User: The target is an extradiol dioxygenase from Gammaproteobacteria.

Target sequence: MAICRVDTVSIPVSDQNQALQFYRDVLGFELIRDHAESQQTRWVQLVPKGAETTISLVKPFAGMEAGGIQGLVVQTYDIQSTHQELTGRGVALSEIITMMEGRFATFNDPDGNGWVLIESTGSMLA

Starting nanobody, numbered sequentially along the chain: EVQLVESGGGLVQAGGSLRLSCAASGFTVSGKNTYWYRQAPGKEREWVAAIYGRRFLMYADSVKGRFTISRDNSKNTVYLQMNSLKPEDTAVYYCNVRDVRLFKPKKEYWGQGTQVTVSS

The two are predicted to dock like this:
């Protein structure tokens, strides 16, 4: 049996309510789970609309720090429009950088987890 | 050296207002993520309000509509305007600034806190 996909990426955050507002209300991810097992354990899981791989907003566990992940990548089909929309919502995006493979910009979440927003023509992934 | 100094706390009756200030020195608050947290005795510290990046404002549900976070870049100061205060708002309030940079460890700074006491 083989690994078939990445199911969930855990994003270490200092406060799950703060992070939820960012990912859902600023980035536009869809909330699919918000379930408390106890006062100490809460599952908060989101996904970009229509995508399969999810993110989970977690309090750090062994070896993690809130904001300690860099190089998380998300894709858009229209980086100019997406950049304008997110900047208008207050996201501190870098300038759009053009490379041979396409365009990208970077940003961090409230805790400092680093994201790269890439543009794909769609034809490279078909 | 880098400092964050909160002020403006005190005793106030329920329904009253207070304005907290957080003055930064040794760095600028402009463009950085800025936060207010609070901690009541015997409870975990909880997030209250944030300015993410340049001007995106975020609030905990328990304070929405009553508290307003702001930043005055010319004074290098962050504020928390607290209106319609309730006894459950009683806590030590902390200012926090995060200088977040891609591919580098964040720099994070905390103030020492200011006490807010709301009497019924």
């Amino acid at each position: 049996m083989a690994i078939c996909r990445v199911d969930t990426v855990s994003i270490p955050v200092s406060d799950q309510n703060q992070a939820l507002q960012f990912y859902r209300d600023v980035l536009g991810f869809e909330l699919i789970r918000d379930h408390a097992e106890s006062q100490q354990t809460r599952w908060v899981q989101l996904v970009p609309k229509g995508a399969e791989t999810t993110i989970s907003l977690v309090k750090p566990f062994a070896g993690m720090e809130a904001g300690g992940i860099q190089g998380l990548v998300v894709q858009t089909y229209d980086i100019q429009s997406t950049h304008q929309e997110l900047t208008g919502r207050g996201v501190a995006l870098s300038e759009i950088i053009t490379m041979m493979e396409g365009r990208f910009a970077t940003f961090n979440d409230p805790d400092g987890n680093g994201w790269v927003l890439i543009e794909s023509t769609g034809s490279m992934l078909a | 050296e880098v400092q964050l100094v909160e002020s403006g706390g005190g005793l106030v009756q329920a329904g009253g207002s207070l304005r907290l200030s957080c003055a930064a020195s040794g760095f600028t608050v402009s463009g950085k993520n800025t936060y207010w947290y609070r901690q009541a005795p015997g409870k975990e510290r909880e997030w209250v309000a944030a300015i993410y990046g340049r001007r995106f404002l975020m609030y905990a549900d328990s304070v929405k509509g009553r508290f307003t976070i702001s930043r005055d870049n010319s004074k290098n100061t962050v504020y928390l305007q607290m209106n319609s205060l309730k006894p459950e708002d009683t806590a030590v309030y902390y200012c926090n600034v995060r200088d977040v940079r891609l591919f580098k460890p964040k720099k994070e700074y905390w103030g020492q806190g200011t006490q807010v006491t709301v009497s019924s």

Reply: None of these binders has been made or tested, so every structure and binding effect here is a prediction.

User: Is the nanobody's predicted binding lower or higher after F56L?

Reply: Much higher, so this becomes the running best. In CDR2, Phe56 lies against the target's Val26, Arg89 and Gly90. Leu56 keeps Val26 and Gly90, and the binder's nearby Tyr52 gains a hydrogen bond to the target's Ala92 backbone. A smaller nonpolar side chain may let the loop settle more closely.

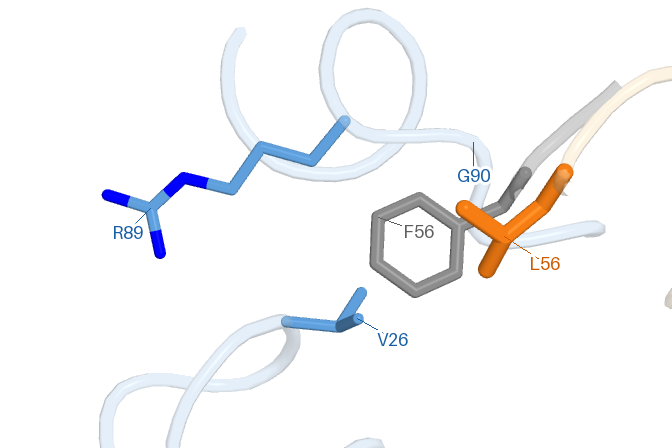
F56L beside the target's Val26, Arg89 and Gly90, with the old side chain gray, the new one orange and target residues blue. Here and below, any dashes link polar atoms that lie close in one sampled model; the text counts only contacts that most of the models share.

User: What happens to affinity when V100R + F103N is introduced?

Reply: Predicted affinity falls sharply. In CDR3, Val100 rests on the target's Asn108 and Gly112, whereas Arg100 only grazes Ala92. Phe103 contacts the target's Gln70 and Gly71, with a backbone hydrogen bond to Gln70, which Asn103 merely brushes. Both polar replacements give up packing, so neither can be blamed alone.

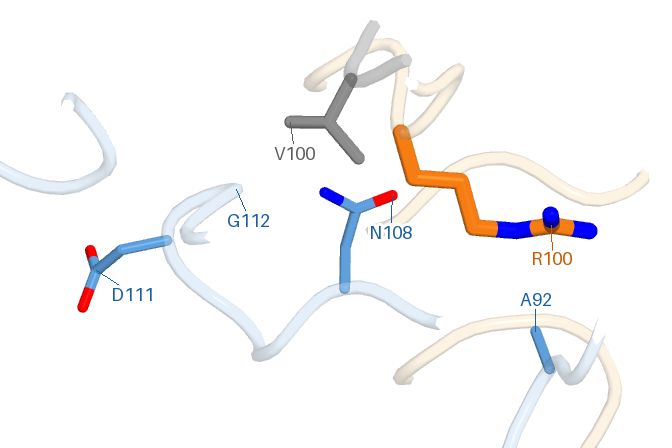
V100R with the target's Ala92, Asn108, Asp111 and Gly112.

User: Does the Y59S variant bind more tightly than the running best?

Reply: No, about as tightly in the predictions, and it is not adopted. Tyr59 in CDR2 hydrogen-bonds to the target's Gln21 through its own backbone, and Ser59 does the same. That probably explains why the ring is dispensable.

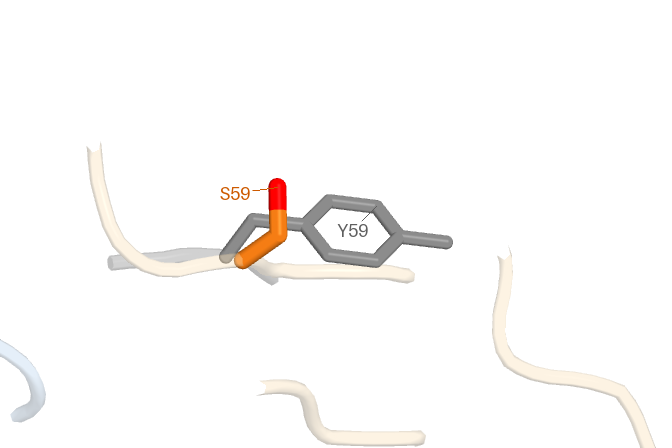
Y59S, with no target residue near enough to be drawn.

User: Should V100G go into the design?

Reply: No, it is predicted to undermine binding. Gly100 makes a backbone hydrogen bond to the target's Asn108 but has no side chain to cover Asn108 and Gly112 as valine does. The binder's Met58 gains contact with Pro110, while its Arg98 and Phe103 lose hydrogen bonds to Ser14 and Gln70. Lost packing and a looser CDR3 may outweigh the gains.

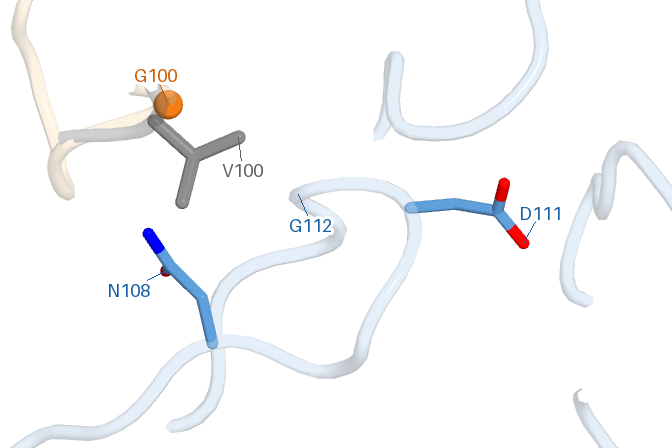
V100G with the target's Asn108, Asp111 and Gly112.

User: Rate Y52I: helps, hurts or neutral?

Reply: It hurts predicted binding badly. Tyr52 in CDR2 nestles against the target's Phe22, Val91, Ala92 and Pro110, and hydrogen-bonds to the backbones of Ala92 and Asn108. With Ile52, no reliable binding arrangement emerges, so its contacts are unknown. A short, branched side chain presumably cannot replace the ring and its hydroxyl.

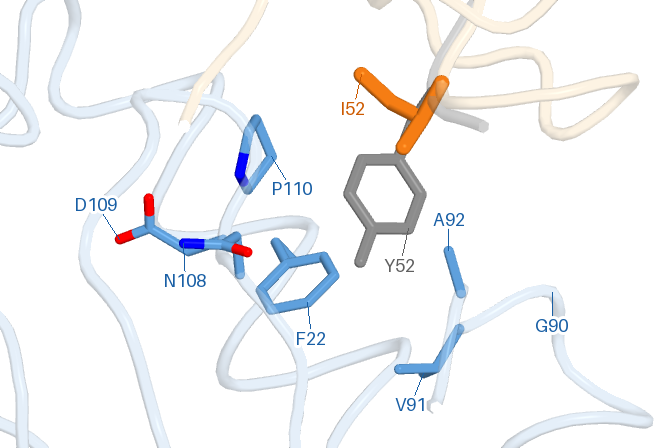
Y52I laid onto the earlier design's pose, with the target's Phe22, Val91, Ala92, Asn108 and Pro110.

User: Tell me plainly whether L56K helps or harms binding.

Reply: It harms predicted binding. Lys56 still touches the target's Gly90 but loses leucine's contact with Val26, and the binder's Arg98 loses its hydrogen bond to Ser14. A charged side chain is probably a poor partner for nonpolar Val26, and the target's neighbouring Arg89 may repel it.

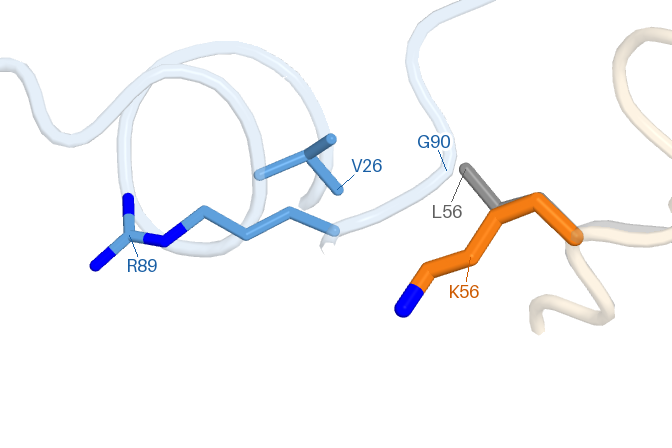
L56K with the target's Val26, Arg89 and Gly90.

User: Is binding lower or higher after Y52A?

Reply: Far lower, as modelled. Ala52 retains only the target's Pro110, giving up Phe22, Val91, Ala92 and both of tyrosine's hydrogen bonds. The binder's Leu56 and Met58 pick up Phe22 and Pro110 respectively, while its Val100 loses Asn108. Those neighbours apparently cannot fill the space the ring leaves.

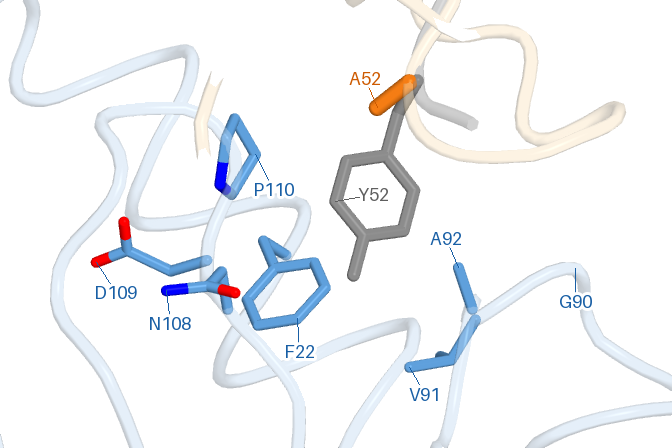
Y52A with the target's Phe22, Val91, Ala92, Asn108 and Pro110.

User: What does V100S do to affinity?

Reply: Computed affinity falls. Like glycine, Ser100 trades valine's packing on the target's Asn108 and Gly112 for a backbone hydrogen bond to Asn108. The binder's Met58 and Leu102 gain contacts with Pro110 and Gln70, but its framework Trp47 loses Asn17 and Gln21, and its Arg98 loses Ser14. Position 100 seems to need nonpolar bulk more than that bond.

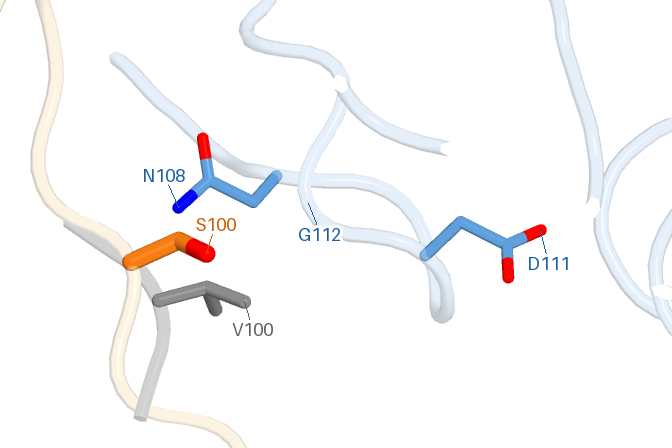
V100S with the target's Asn108, Asp111 and Gly112.

User: Does the M58I variant bind more tightly than the running best?

Reply: No, it is predicted to bind far less tightly. Met58 in CDR2 lies along Gln18, Gln21 and Phe22 on a target helix, whereas the Ile58 variant cannot be placed on the target with confidence. Both residues are nonpolar, so shape is the likely issue: methionine is long and flexible, while isoleucine branches next to the backbone.

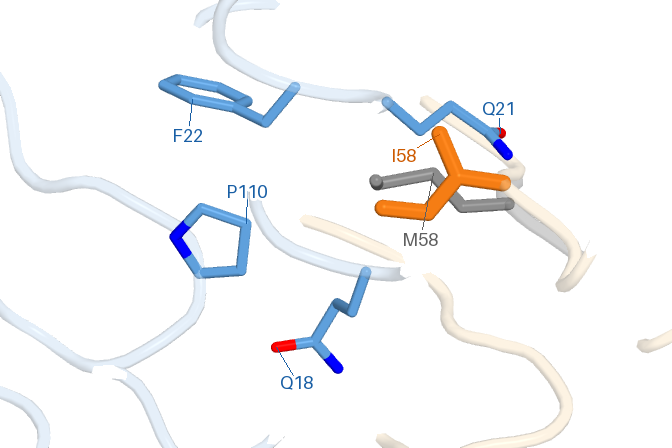
M58I with the target's Gln18, Gln21, Phe22 and Pro110.

User: Should N33I be included?

Reply: No, it is expected to weaken binding severely. Asn33 in CDR1 makes only glancing contact with the target's Asp109 and Pro110, yet the Ile33 variant yields no dependable pose. Such light contacts do not explain the loss. Asparagine might support the binder's loop shape, or isoleucine might crowd the interface.

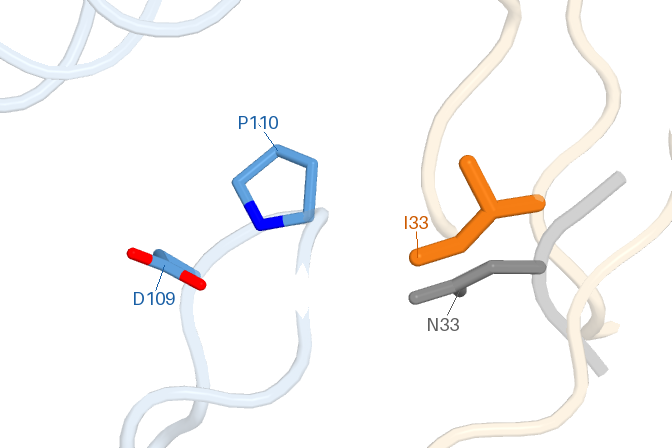
N33I with the target's Asp109 and Pro110.

User: How does L56N + L102F rate: helpful, harmful or neutral?

Reply: Harmful, according to the predictions. Asn56 exchanges leucine's packing on the target's Val26 and Gly90 for a hydrogen bond to the Arg89 backbone. In CDR3, Phe102 keeps leucine's contacts with the target's Thr106 and Gly114 and adds Trp115 and Val116. The binder's Tyr52 and Arg98 lose hydrogen bonds to Ala92 and Ser14. Losing Val26 echoes L56K, but the two effects cannot be separated.

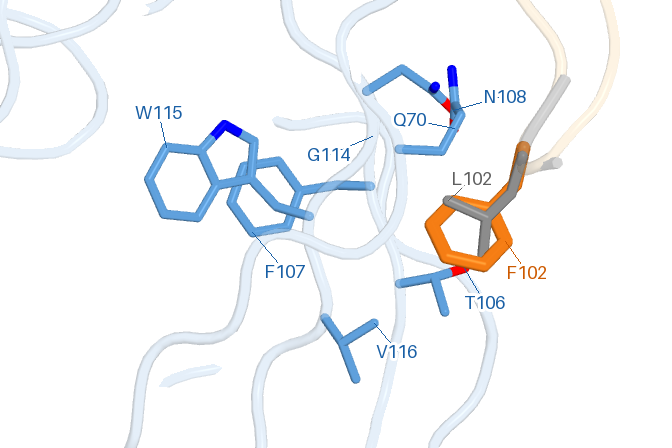
L102F with the target's Thr106, Gly114, Trp115 and Val116.

User: Plainly, does V100F help or harm?

Reply: It helps predicted binding and joins Leu56 in the running best. Phe100 keeps valine's contacts with the target's Asn108 and Gly112 and extends over Pro110 and Asp111. The binder's Arg98 loses its bond to Ser14, and its Phe103 loses its bond and packing with Gln70. Broader coverage of this target loop seems worth the cost, consistent with glycine and serine faring poorly.

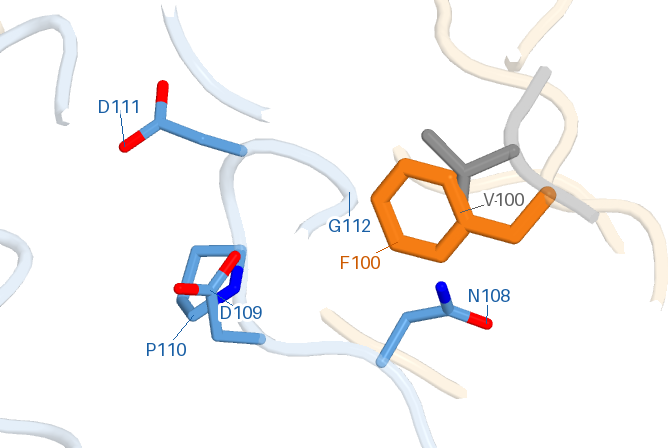
V100F with the target's Asn108, Pro110, Asp111 and Gly112.

User: Is binding lower or higher after F103L?

Reply: Lower, as computed. Phe103 in CDR3 now only skims the target's Gln70, and Leu103 has no consistent contact with the target. That small difference hardly explains the result, though the ring may help hold CDR3 in shape.

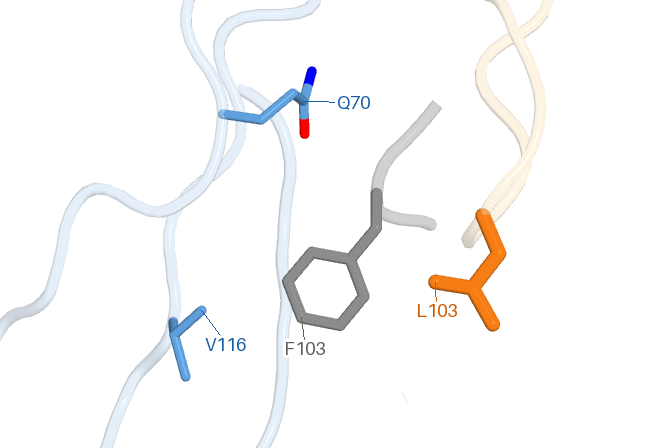
F103L with the target's Gln70 and Val116.

User: What happens to affinity with Y52F?

Reply: Predicted affinity falls. Phe52 keeps the target's Phe22 and Pro110 and adds Asp109, but loses Val91, Ala92 and the hydrogen bonds to the Ala92 and Asn108 backbones. The binder's Arg54 gains a backbone-to-backbone bond with Gly90, while its Leu56 loses contact there. The milder setback than with alanine or isoleucine suggests that both ring and hydroxyl contribute.

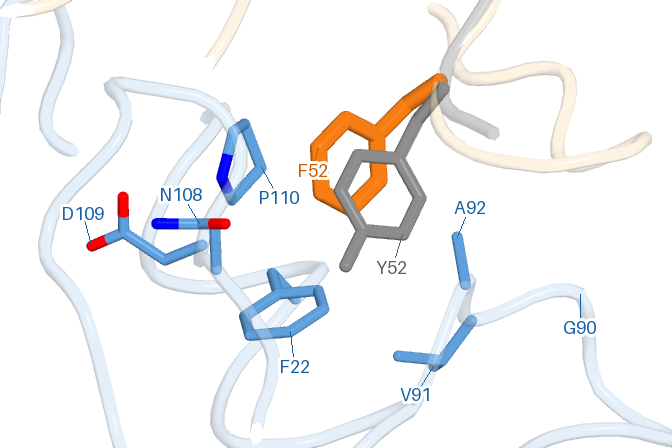
Y52F with the target's Phe22, Ala92, Asn108, Asp109 and Pro110.

User: Does the R98K + L102F variant bind more tightly than the running best?

Reply: Yes, it is predicted to bind more tightly, and both replacements are carried forward. In CDR3, Arg98 forms a salt bridge with the target's Asp111 and a hydrogen bond to the Pro110 backbone, whereas Lys98 simply rests against Asp111. Phe102 sits on the target's Thr106, as leucine does. These contacts do not explain the gain, and neither replacement appears alone, so the credit belongs to the pair.

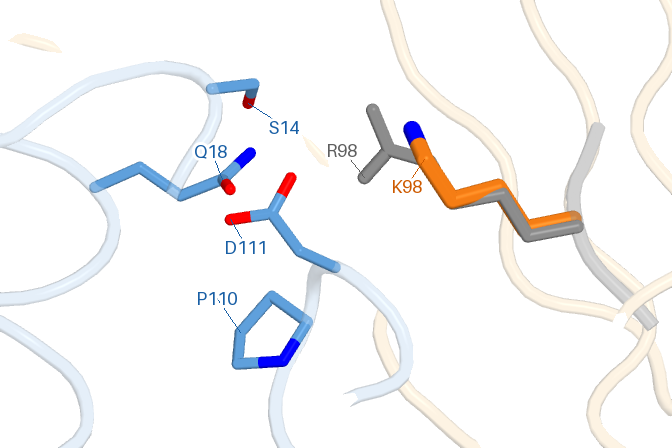
R98K with the target's Ser14, Gln18, Pro110 and Asp111.

User: Should G53T + F102L go in?

Reply: No, it is predicted to undermine binding greatly. In CDR2, Gly53 just brushes the target's Ala92, while Thr53 presses on it and hydrogen-bonds to the Gly90 backbone. Leu102 keeps only a trace of phenylalanine's contact with the target's Thr106, and the binder's Tyr52 loses its bond to Ala92. Threonine may crowd the tyrosine, but the change at 102 could also be responsible.

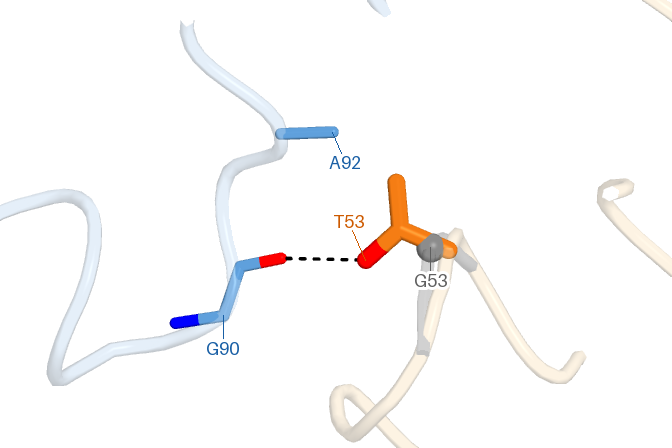
G53T with the target's Gly90 and Ala92.

User: Which design is best overall?

Reply: The one carrying F56L + R98K + V100F + L102F. It is predicted to bind far better than the starting nanobody, with a confidently modelled interface.

Final sequence: EVQLVESGGGLVQAGGSLRLSCAASGFTVSGKNTYWYRQAPGKEREWVAAIYGRRLLMYADSVKGRFTISRDNSKNTVYLQMNSLKPEDTAVYYCNVKDFRFFKPKKEYWGQGTQVTVSS

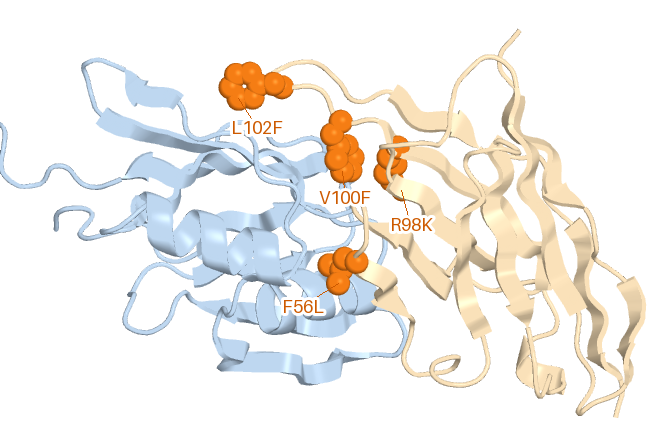
The whole final complex, with the target pale blue, the binder pale orange and side chains that differ from the start as orange spheres.

User: What does this target want from a binder?

Reply: The predictions favor close packing around the target's loop from Asn108 to Gly112 and the helix bearing Gln18, Gln21 and Phe22. In the binder's CDR2, they favor tyrosine at 52 for its ring and hydrogen bonding, a modest nonpolar leucine at 56 against the target's Val26, and flexible methionine at 58 along that helix. In CDR3, they favor phenylalanine at 100 over the target loop, with Lys98 and Phe102 supported as a pair.

The binder's Tyr35, Tyr37, Trp47, Arg55 and Lys106 add modelled contacts, and its Glu44 forms a salt bridge with the target's Lys59, though none of these is varied. Binder position 59 bonds through its backbone and tolerates serine.

The predictions argue against replacing the binder's Tyr52, putting isoleucine at 33 or 58, or shrinking the side chains at 100 and 103. They also disfavor lysine at 56. Asn56, Arg100 and Thr53 are suspect, but each appears only alongside another replacement. Across these rounds, a new hydrogen bond at the replaced position does not seem to make up for lost nonpolar packing.